The target was protein Simiate-like isoform X1 from Limulus polyphemus, possibly a single domain of it: MDKMRIVDFFPCVWERYYTPYFVVDQSISGDQCILFHSNGICVTTIAPSHPLFTKEKEIDSVDFQSRLNNQVSGRWKKGGQVMKPESPLCVIKCKDGTGFTIYSRVHGTLIEINKSLMDNPSLLVKKPWSDGYIAVILPPLHKSENQKKNLLSLESYQKLERVKRSSTT

The starting nanobody, numbered sequentially rather than by an antibody scheme: EVQLVESGGGLVQPGGSLRLSCTASGMTIPLYDMGWYRQAPGNQRELAATINFRGIAKYADSVKGRFTISRDKNTVYLQMNSLKPEDTAVYYCHLLLFRPFRGEEDYWGQGTQVTVSS

The two are predicted to dock like this:
Amino acid sequence: MDKMRIVDFFPCVWERYYTPYFVVDQSISGDQCILFHSNGICVTTIAPSHPLFTKEKEIDSVDFQSRLNNQVSGRWKKGGQVMKPESPLCVIKCKDGTGFTIYSRVHGTLIEINKSLMDNPSLLVKKPWSDGYIAVILPPLHKSENQKKNLLSLESYQKLERVKRSSTT
Amino acid sequence: EVQLVESGGGLVQPGGSLRLSCTASGMTIPLYDMGWYRQAPGNQRELAATINFRGIAKYADSVKGRFTISRDKNTVYLQMNSLKPEDTAVYYCHLLLFRPFRGEEDYWGQGTQVTVSS
């Protein structure tokens, strides 16, 4: 089965407001996509090359653990958990026993987890670029551009061998 | 549903002061800007002041140095000093809500009258 094309993966709304960046991770985590909004908001999701898509895994649950306790107030997002790129966001548990740990991949304040994934985890693979997003993270203004240098652009991601073989550029 | 409750308008003499407040409720995500727009009779609604979700304020040139916007959680305040007759308008609280992948949603208060007259 051919993999979903990147253009089919992301609806046109993201093109107007978001710029995608990617993390390649051959570990148990898998590849991730971080969508940067022009207003500085980051939305975390998984990449089209993630094993959930390429291996067609059936999801049992999404476990956010301590991220469920995140509380954010209006003043400079006081009370929000501070994320580092290596901070875990959740574990996606598959019915075959496989688990994928999803990480922040950016420095910033955790604003929201998508609690809908707890009730309907299939959203993560059915609508990964809309209702199935994982989390919203707000980087400090002074770190936003510098963080992008550690991430793959869409162009660089599309040149990867495992992505290039499954789709058109 | 997002609701905005405004207070603080009234009648004041030139050079006087007023403080507007607006309390918002019903937001499903804490990513929203708040502000104040005003509309004088015969004119279009115009920005007076806004404060974004990072706490950064912006002002119309006509009110800079006289108006101060501030925010405490879900409540926004507009301190209006050195009021002039041209500041007479209905002042509307505004909230701009950011939702992932759903665009921006505008919400408006019912408005409060500010009248500057001798």

Every structure here, and every verdict on whether a mutation helped, hurt or spared binding, came from computation rather than measurement.

## Trial 1: CDR2

We began with p.Arg54Ile/p.Gly55Arg/p.Ile56Asp, and the modelled interaction became much weaker. The binder's Arg54 had rested against the target's Leu138 and Leu141 and hydrogen-bonded to the backbone of its Pro139. The mutant could not be placed reliably, so we had no new contacts to inspect. Isoleucine cannot make that side-chain bond, and Asp56 may have put a charge near a leucine. The starting design remained the baseline.

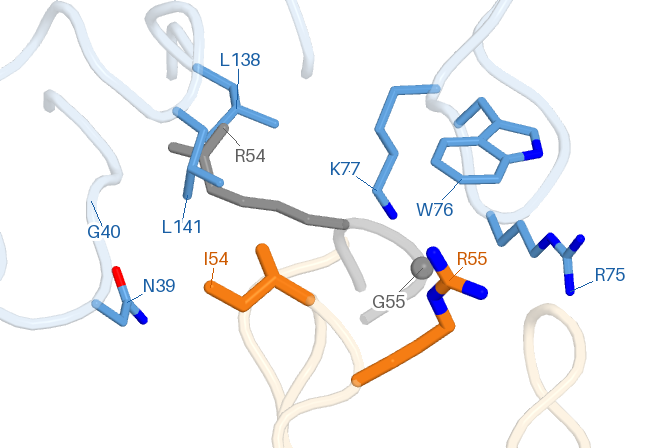
p.Arg54Ile/p.Gly55Arg near the target's Asn39, Leu138 and Leu141, with old side chains gray, new ones orange and target residues blue. Each close-up shows one of several predicted models, with close polar atoms joined by dashes; a bond that most other predictions lack is treated as absent in the text.

## Trial 2: CDR1 and CDR3

Next came p.Ile29Val/p.Pro30Phe/p.Phe101Tyr, which weakened the modelled interaction. Look at the binder's Phe101: it had nestled among the target's Tyr18, Leu35, Val43, Trp129, Ser130 and Tyr133, a largely hydrophobic pocket. Tyrosine kept only Ser130, perhaps because its hydroxyl suited those surroundings poorly. Meanwhile, Val29 only grazed the target's Glu112, and position 30 swapped the target's Ile111 for Val72. The baseline stood.

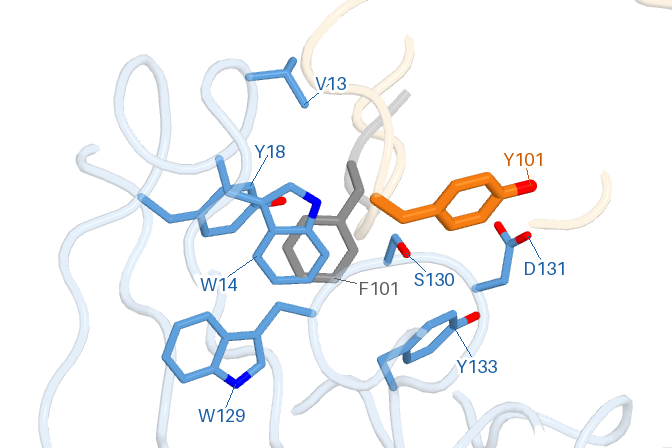
p.Phe101Tyr with the target's Tyr18, Trp129, Ser130 and Tyr133.

## Trial 3: Positions 29 and 53

With p.Ile29Leu/p.Phe53Ile, the modelled interaction was weaker, and we kept the baseline. The binder's Ile29 had leaned on the target's Glu112, and its Phe53 had covered Asn39, Ile41 and Leu138. No dependable binding arrangement emerged for the mutant. Both replacements were hydrophobic, so shape may have mattered, since a branched chain cannot reproduce a broad, flat ring.

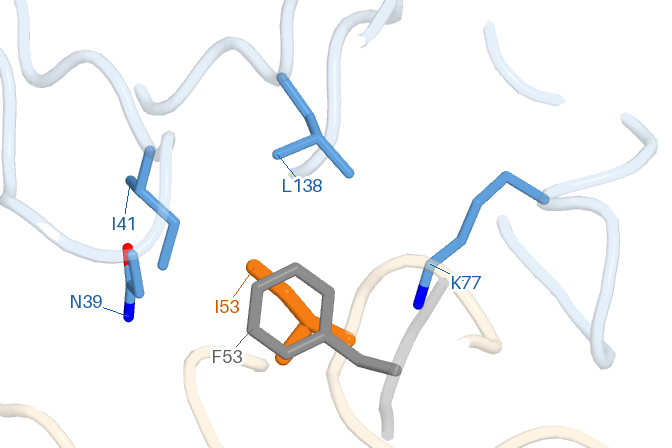
p.Phe53Ile beside the target's Asn39, Ile41 and Leu138.

## Trial 4: All three loops

The combination p.Thr28Val/p.Gly55Ile/p.Phe101Met left the modelled interaction essentially unchanged. Binder positions 28 and 55 had no lasting target contact before or after. Met101 retained the phenylalanine's pocket partners, and its backbone hydrogen-bonded to the target's Trp14. A flexible, nonpolar chain could apparently stand in for the ring here, but with no clear gain, nothing was carried forward.

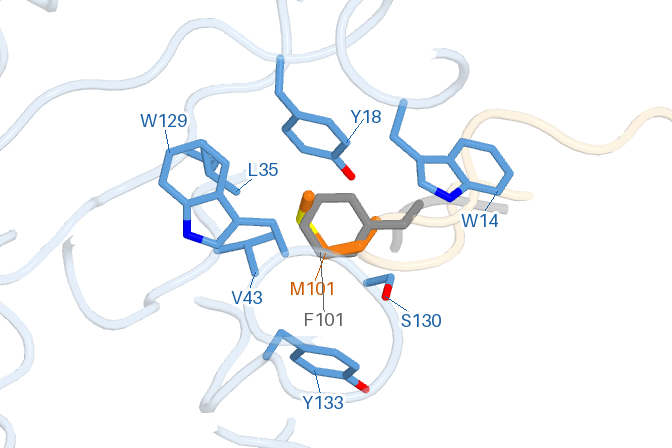
p.Phe101Met among the target's Trp14, Tyr18, Leu35, Val43 and Tyr133.

## Trial 5: Lysines in CDR1

After p.Thr28Lys/p.Leu31Lys, the modelled interaction weakened sharply. The binder's Thr28 had made no regular contact, but its Leu31 had sat against the target's Ile41 and Ile111. Burying a charge between isoleucines is costly, which made Lys31 the likelier cause, although the mutant's position was too uncertain to check. The baseline stayed.

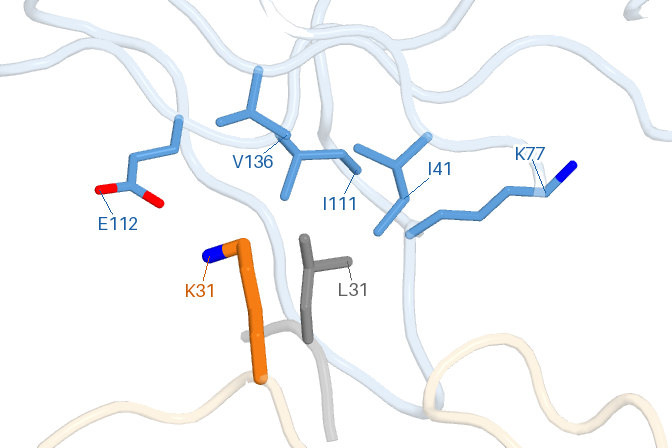
p.Leu31Lys near the target's Ile41 and Ile111.

## Trial 6: Positions 54 and 100

Then we had p.Arg54His/p.Pro100Val, and the modelled interaction grew stronger. His54 kept the target's Leu141, let go of Leu138, and hydrogen-bonded to the backbone of Asn39 in place of Pro139. Position 100 moved from the target's Tyr133 to its Val136, a natural partner for valine.

Elsewhere, the binder's Ile56 settled onto Leu141 and its Phe98 onto His37 and Ile41, while Ile29 left Glu112. A compact histidine and a loop freed of one proline may have allowed a closer fit, though we could not divide the credit. This became the baseline.

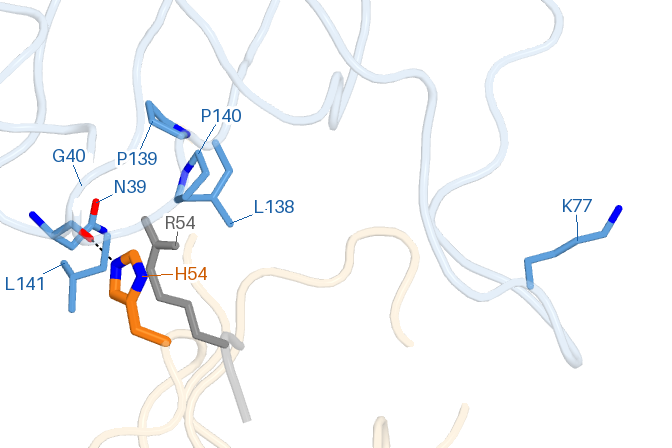
p.Arg54His with the target's Asn39, Leu138, Pro139 and Leu141.

## Trial 7: Positions 52, 57 and 105

Adding p.Asn52Asp/p.Ala57Thr/p.Glu105Phe strengthened the modelled interaction. None of these positions held a steady contact with the target, before or after. The binder's Ile29 did regain the target's Glu112, and its Pro30 reached Trp76. An indirect effect on loop shape was possible, but the contacts offered no direct explanation. All three mutations joined the baseline.

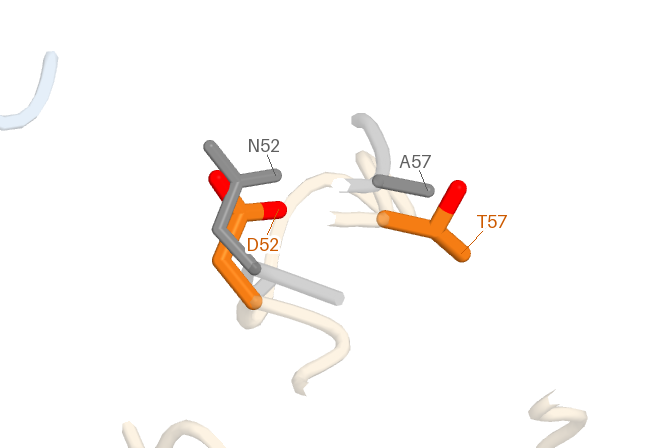
p.Asn52Asp/p.Ala57Thr, with no target residue near enough to be drawn.

## Trial 8: Positions 28, 29 and 32

For p.Thr28Asp/p.Ile29Tyr/p.Tyr32Phe, the result was a weaker modelled interaction. Locally, Tyr29 looked attractive: it added packing on the target's Ile111 and a hydrogen bond to Glu112. However, positions 28 and 32 lost their faint touch on the target's Trp76, and the binder's Phe101 lost a backbone hydrogen bond it had by now formed with Tyr18. A gain in one loop may have disturbed another. We retained the baseline.

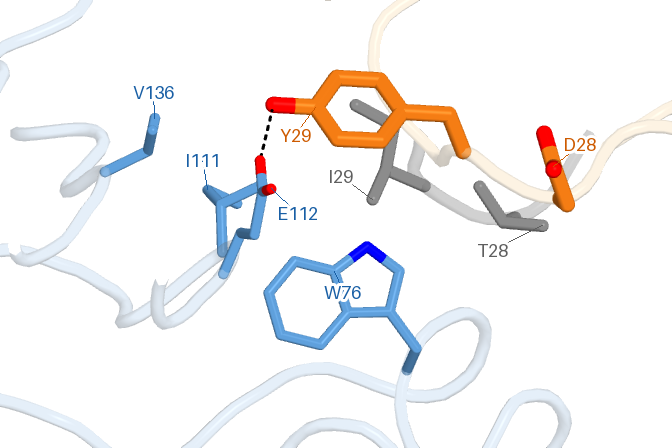
p.Ile29Tyr/p.Thr28Asp near the target's Trp76, Ile111 and Glu112.

## Trial 9: Positions 29 and 101

The pair p.Ile29Tyr/p.Phe101Gln made the modelled interaction weaker. Tyr29 lay against the target's Glu112, as isoleucine had. But where Phe101 had filled the pocket, now including the target's Trp14, glutamine merely brushed Asp131, and the nanobody shifted. A polar amide was probably a poor match for those nonpolar walls. Neither mutation was kept.

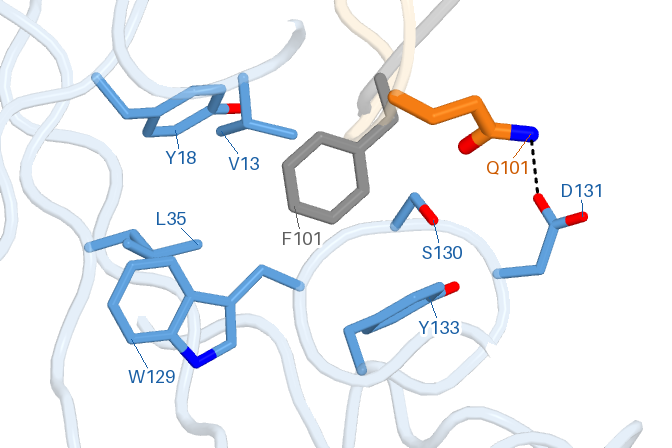
p.Phe101Gln with the target's Tyr18, Trp129, Asp131 and Tyr133.

## Trial 10: Positions 30, 54 and 101

When p.Pro30Leu/p.His54Ser/p.Phe101Met went in, the modelled interaction became far weaker, and the baseline held. No trustworthy complex was predicted. The binder's Pro30 had touched the target's Trp76 and Ile111, and serine may have been too short to replace His54 at Asn39 and Leu141. Since Met101 had been tolerated in trial 4, suspicion fell on the other mutations or on the combination.

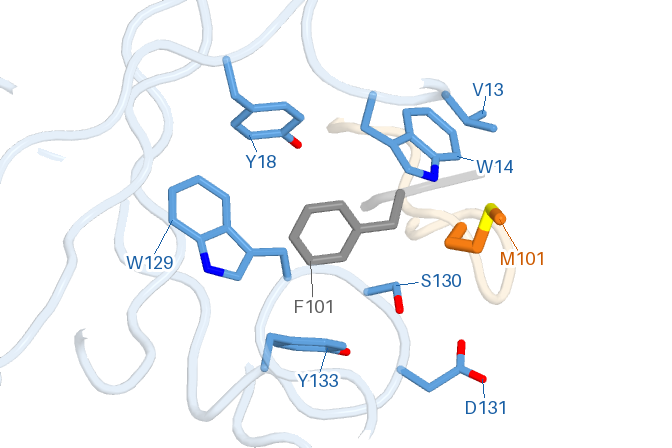
p.Phe101Met near the target's Trp14, Tyr18, Trp129 and Tyr133.

## Trial 11: Positions 27, 29 and 101

We turned to p.Met27Tyr/p.Ile29Gln/p.Phe101Pro and saw a large weakening of the modelled interaction. Positions 27 and 29 gave up a glancing contact with the target's Trp76 and the packing on Glu112, respectively. The nanobody moved, and Pro101 touched the target's Trp14, Ser130, Asp131 and Tyr133 but missed Tyr18, Leu35, Val43 and Trp129. Proline presumably lacked the reach to fill the pocket. The baseline was unchanged.

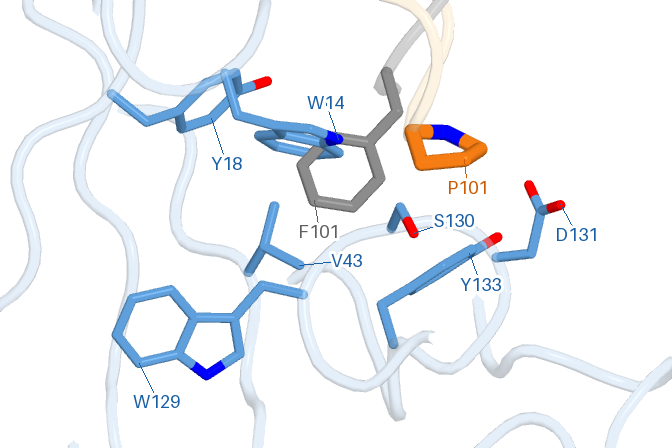
p.Phe101Pro with the target's Trp14, Ser130, Asp131 and Tyr133.

## Trial 12: Positions 29 and 53 revisited

Under p.Ile29Leu/p.Phe53Asp, the modelled interaction weakened greatly, and the baseline remained. The mutant had no credible placement on the target. Aspartate would replace the ring covering the target's Ile41 and Leu138 with a small, charged group, a plausible penalty. Notice, though, that Leu29 accompanied both substitutions at position 53, so its share remained unknown.

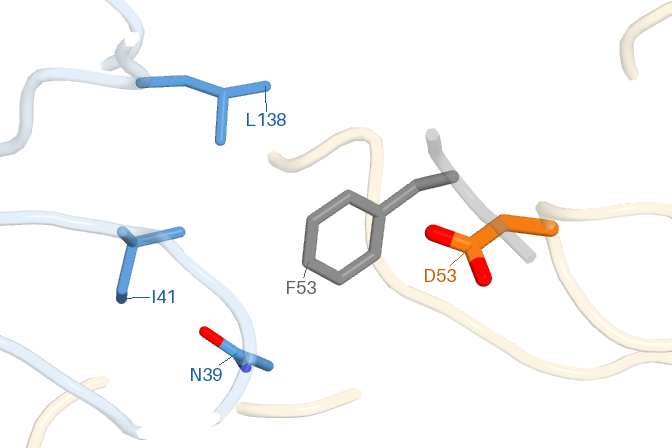
p.Phe53Asp beside the target's Asn39, Ile41 and Leu138.

## Trial 13: Restoring starting residues

Reverting with p.His54Arg/p.Val100Pro/p.Phe105Glu left the modelled interaction much weaker. Arg54 packed on the target's Leu138 and Leu141, but the bond to Asn39 vanished. Pro100 went back from the target's Val136 to Tyr133, and position 105 stayed out of contact. The nanobody also shifted, and its Phe101 lost the backbone bond to Tyr18. This supported the three baseline residues as a group, and we kept them.

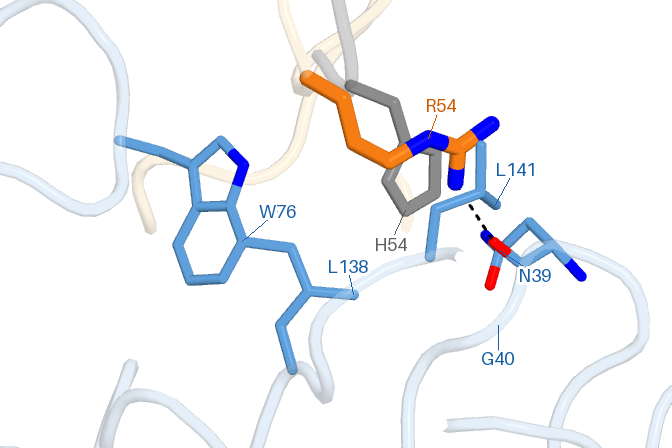
p.His54Arg near the target's Asn39, Leu138 and Leu141.

## Trial 14: Positions 28, 29 and 32 revisited

With p.Thr28Asp/p.Ile29Ser/p.Tyr32Val, the modelled interaction got stronger. None of the new residues engaged the target consistently, so the light contacts with its Trp76 and the packing on its Glu112 disappeared. The binder's Val100, however, gained the target's Tyr133.

Asp28 had also appeared in trial 8, so the difference lay at positions 29 and 32. Smaller side chains there may have let CDR3 settle better, though the contacts explained little. This became the new baseline.

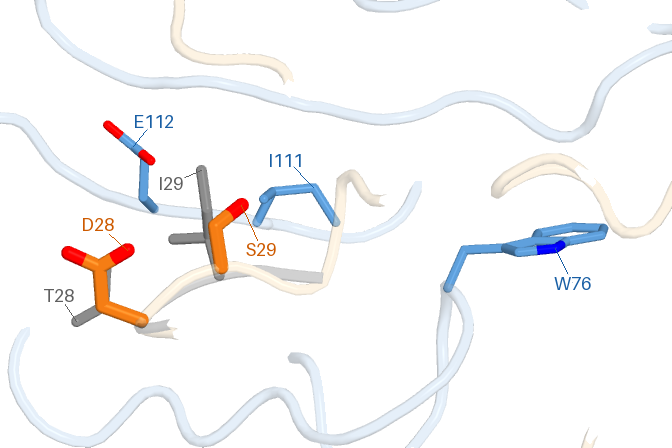
p.Ile29Ser/p.Thr28Asp near the target's Trp76, Ile111 and Glu112.

## Trial 15: Positions 55, 56 and 101

The set p.Gly55Asp/p.Ile56Thr/p.Phe101Tyr weakened the modelled interaction considerably. Asp55 formed a new salt bridge with the target's Lys77, but Thr56 scarcely reached Leu141, where isoleucine had packed. Tyr101 stayed in the pocket this time, though without the backbone bond to the target's Tyr18. Its hydroxyl may again have been unwelcome, and the salt bridge evidently did not compensate for the losses. We kept the baseline.

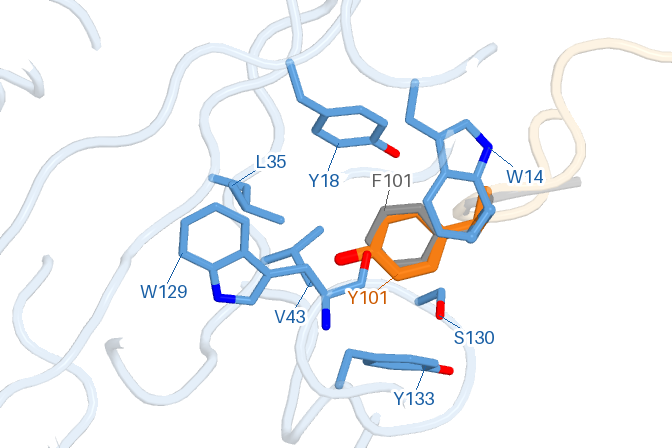
p.Phe101Tyr among the target's Trp14, Tyr18, Leu35, Val43 and Trp129.

## The resulting design

The best design came from trial 14 and combined the mutations of trials 6, 7 and 14. Its modelled interaction was much stronger than the starting design's, and its interface was predicted with confidence.

Its sequence: EVQLVESGGGLVQPGGSLRLSCTASGMDSPLVDMGWYRQAPGNQRELAATIDFHGITKYADSVKGRFTISRDKNTVYLQMNSLKPEDTAVYYCHLLLFRVFRGEFDYWGQGTQVTVSS

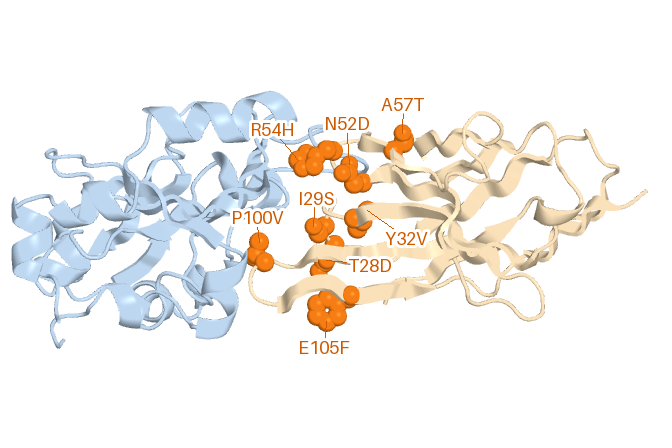
The whole final complex, with the target pale blue, the binder pale orange and side chains that differ from the start as orange spheres.

So what did the predictions favor against this target? At binder position 101, they favored a large nonpolar side chain in the pocket formed by the target's Trp14, Tyr18, Leu35, Val43, Trp129, Ser130 and Tyr133. Phenylalanine served best, and methionine was tolerated in one setting. Alongside it, Val100 packed on Tyr133 and Val136, and Arg102, never mutated, formed a salt bridge with Asp131.

They also favored hydrophobic cover for the target's Ile41 and its neighbours, supplied by the binder's Leu31, Phe53 and Phe98, with Pro30 on Val72 and Ile111. In CDR2, they favored His54, bonded to the backbone of the target's Asn39, and the nonpolar Ile56, both resting on Leu141. Positions 29 and 32 could be small and needed no contact.

The designs to avoid, by these predictions, carried a charge at binder position 31 or 53, a polar residue at 56, or tyrosine, glutamine or proline at 101, although each was only seen alongside other mutations. A new hydrogen bond or salt bridge was no guarantee of stronger predicted binding when the fit suffered elsewhere.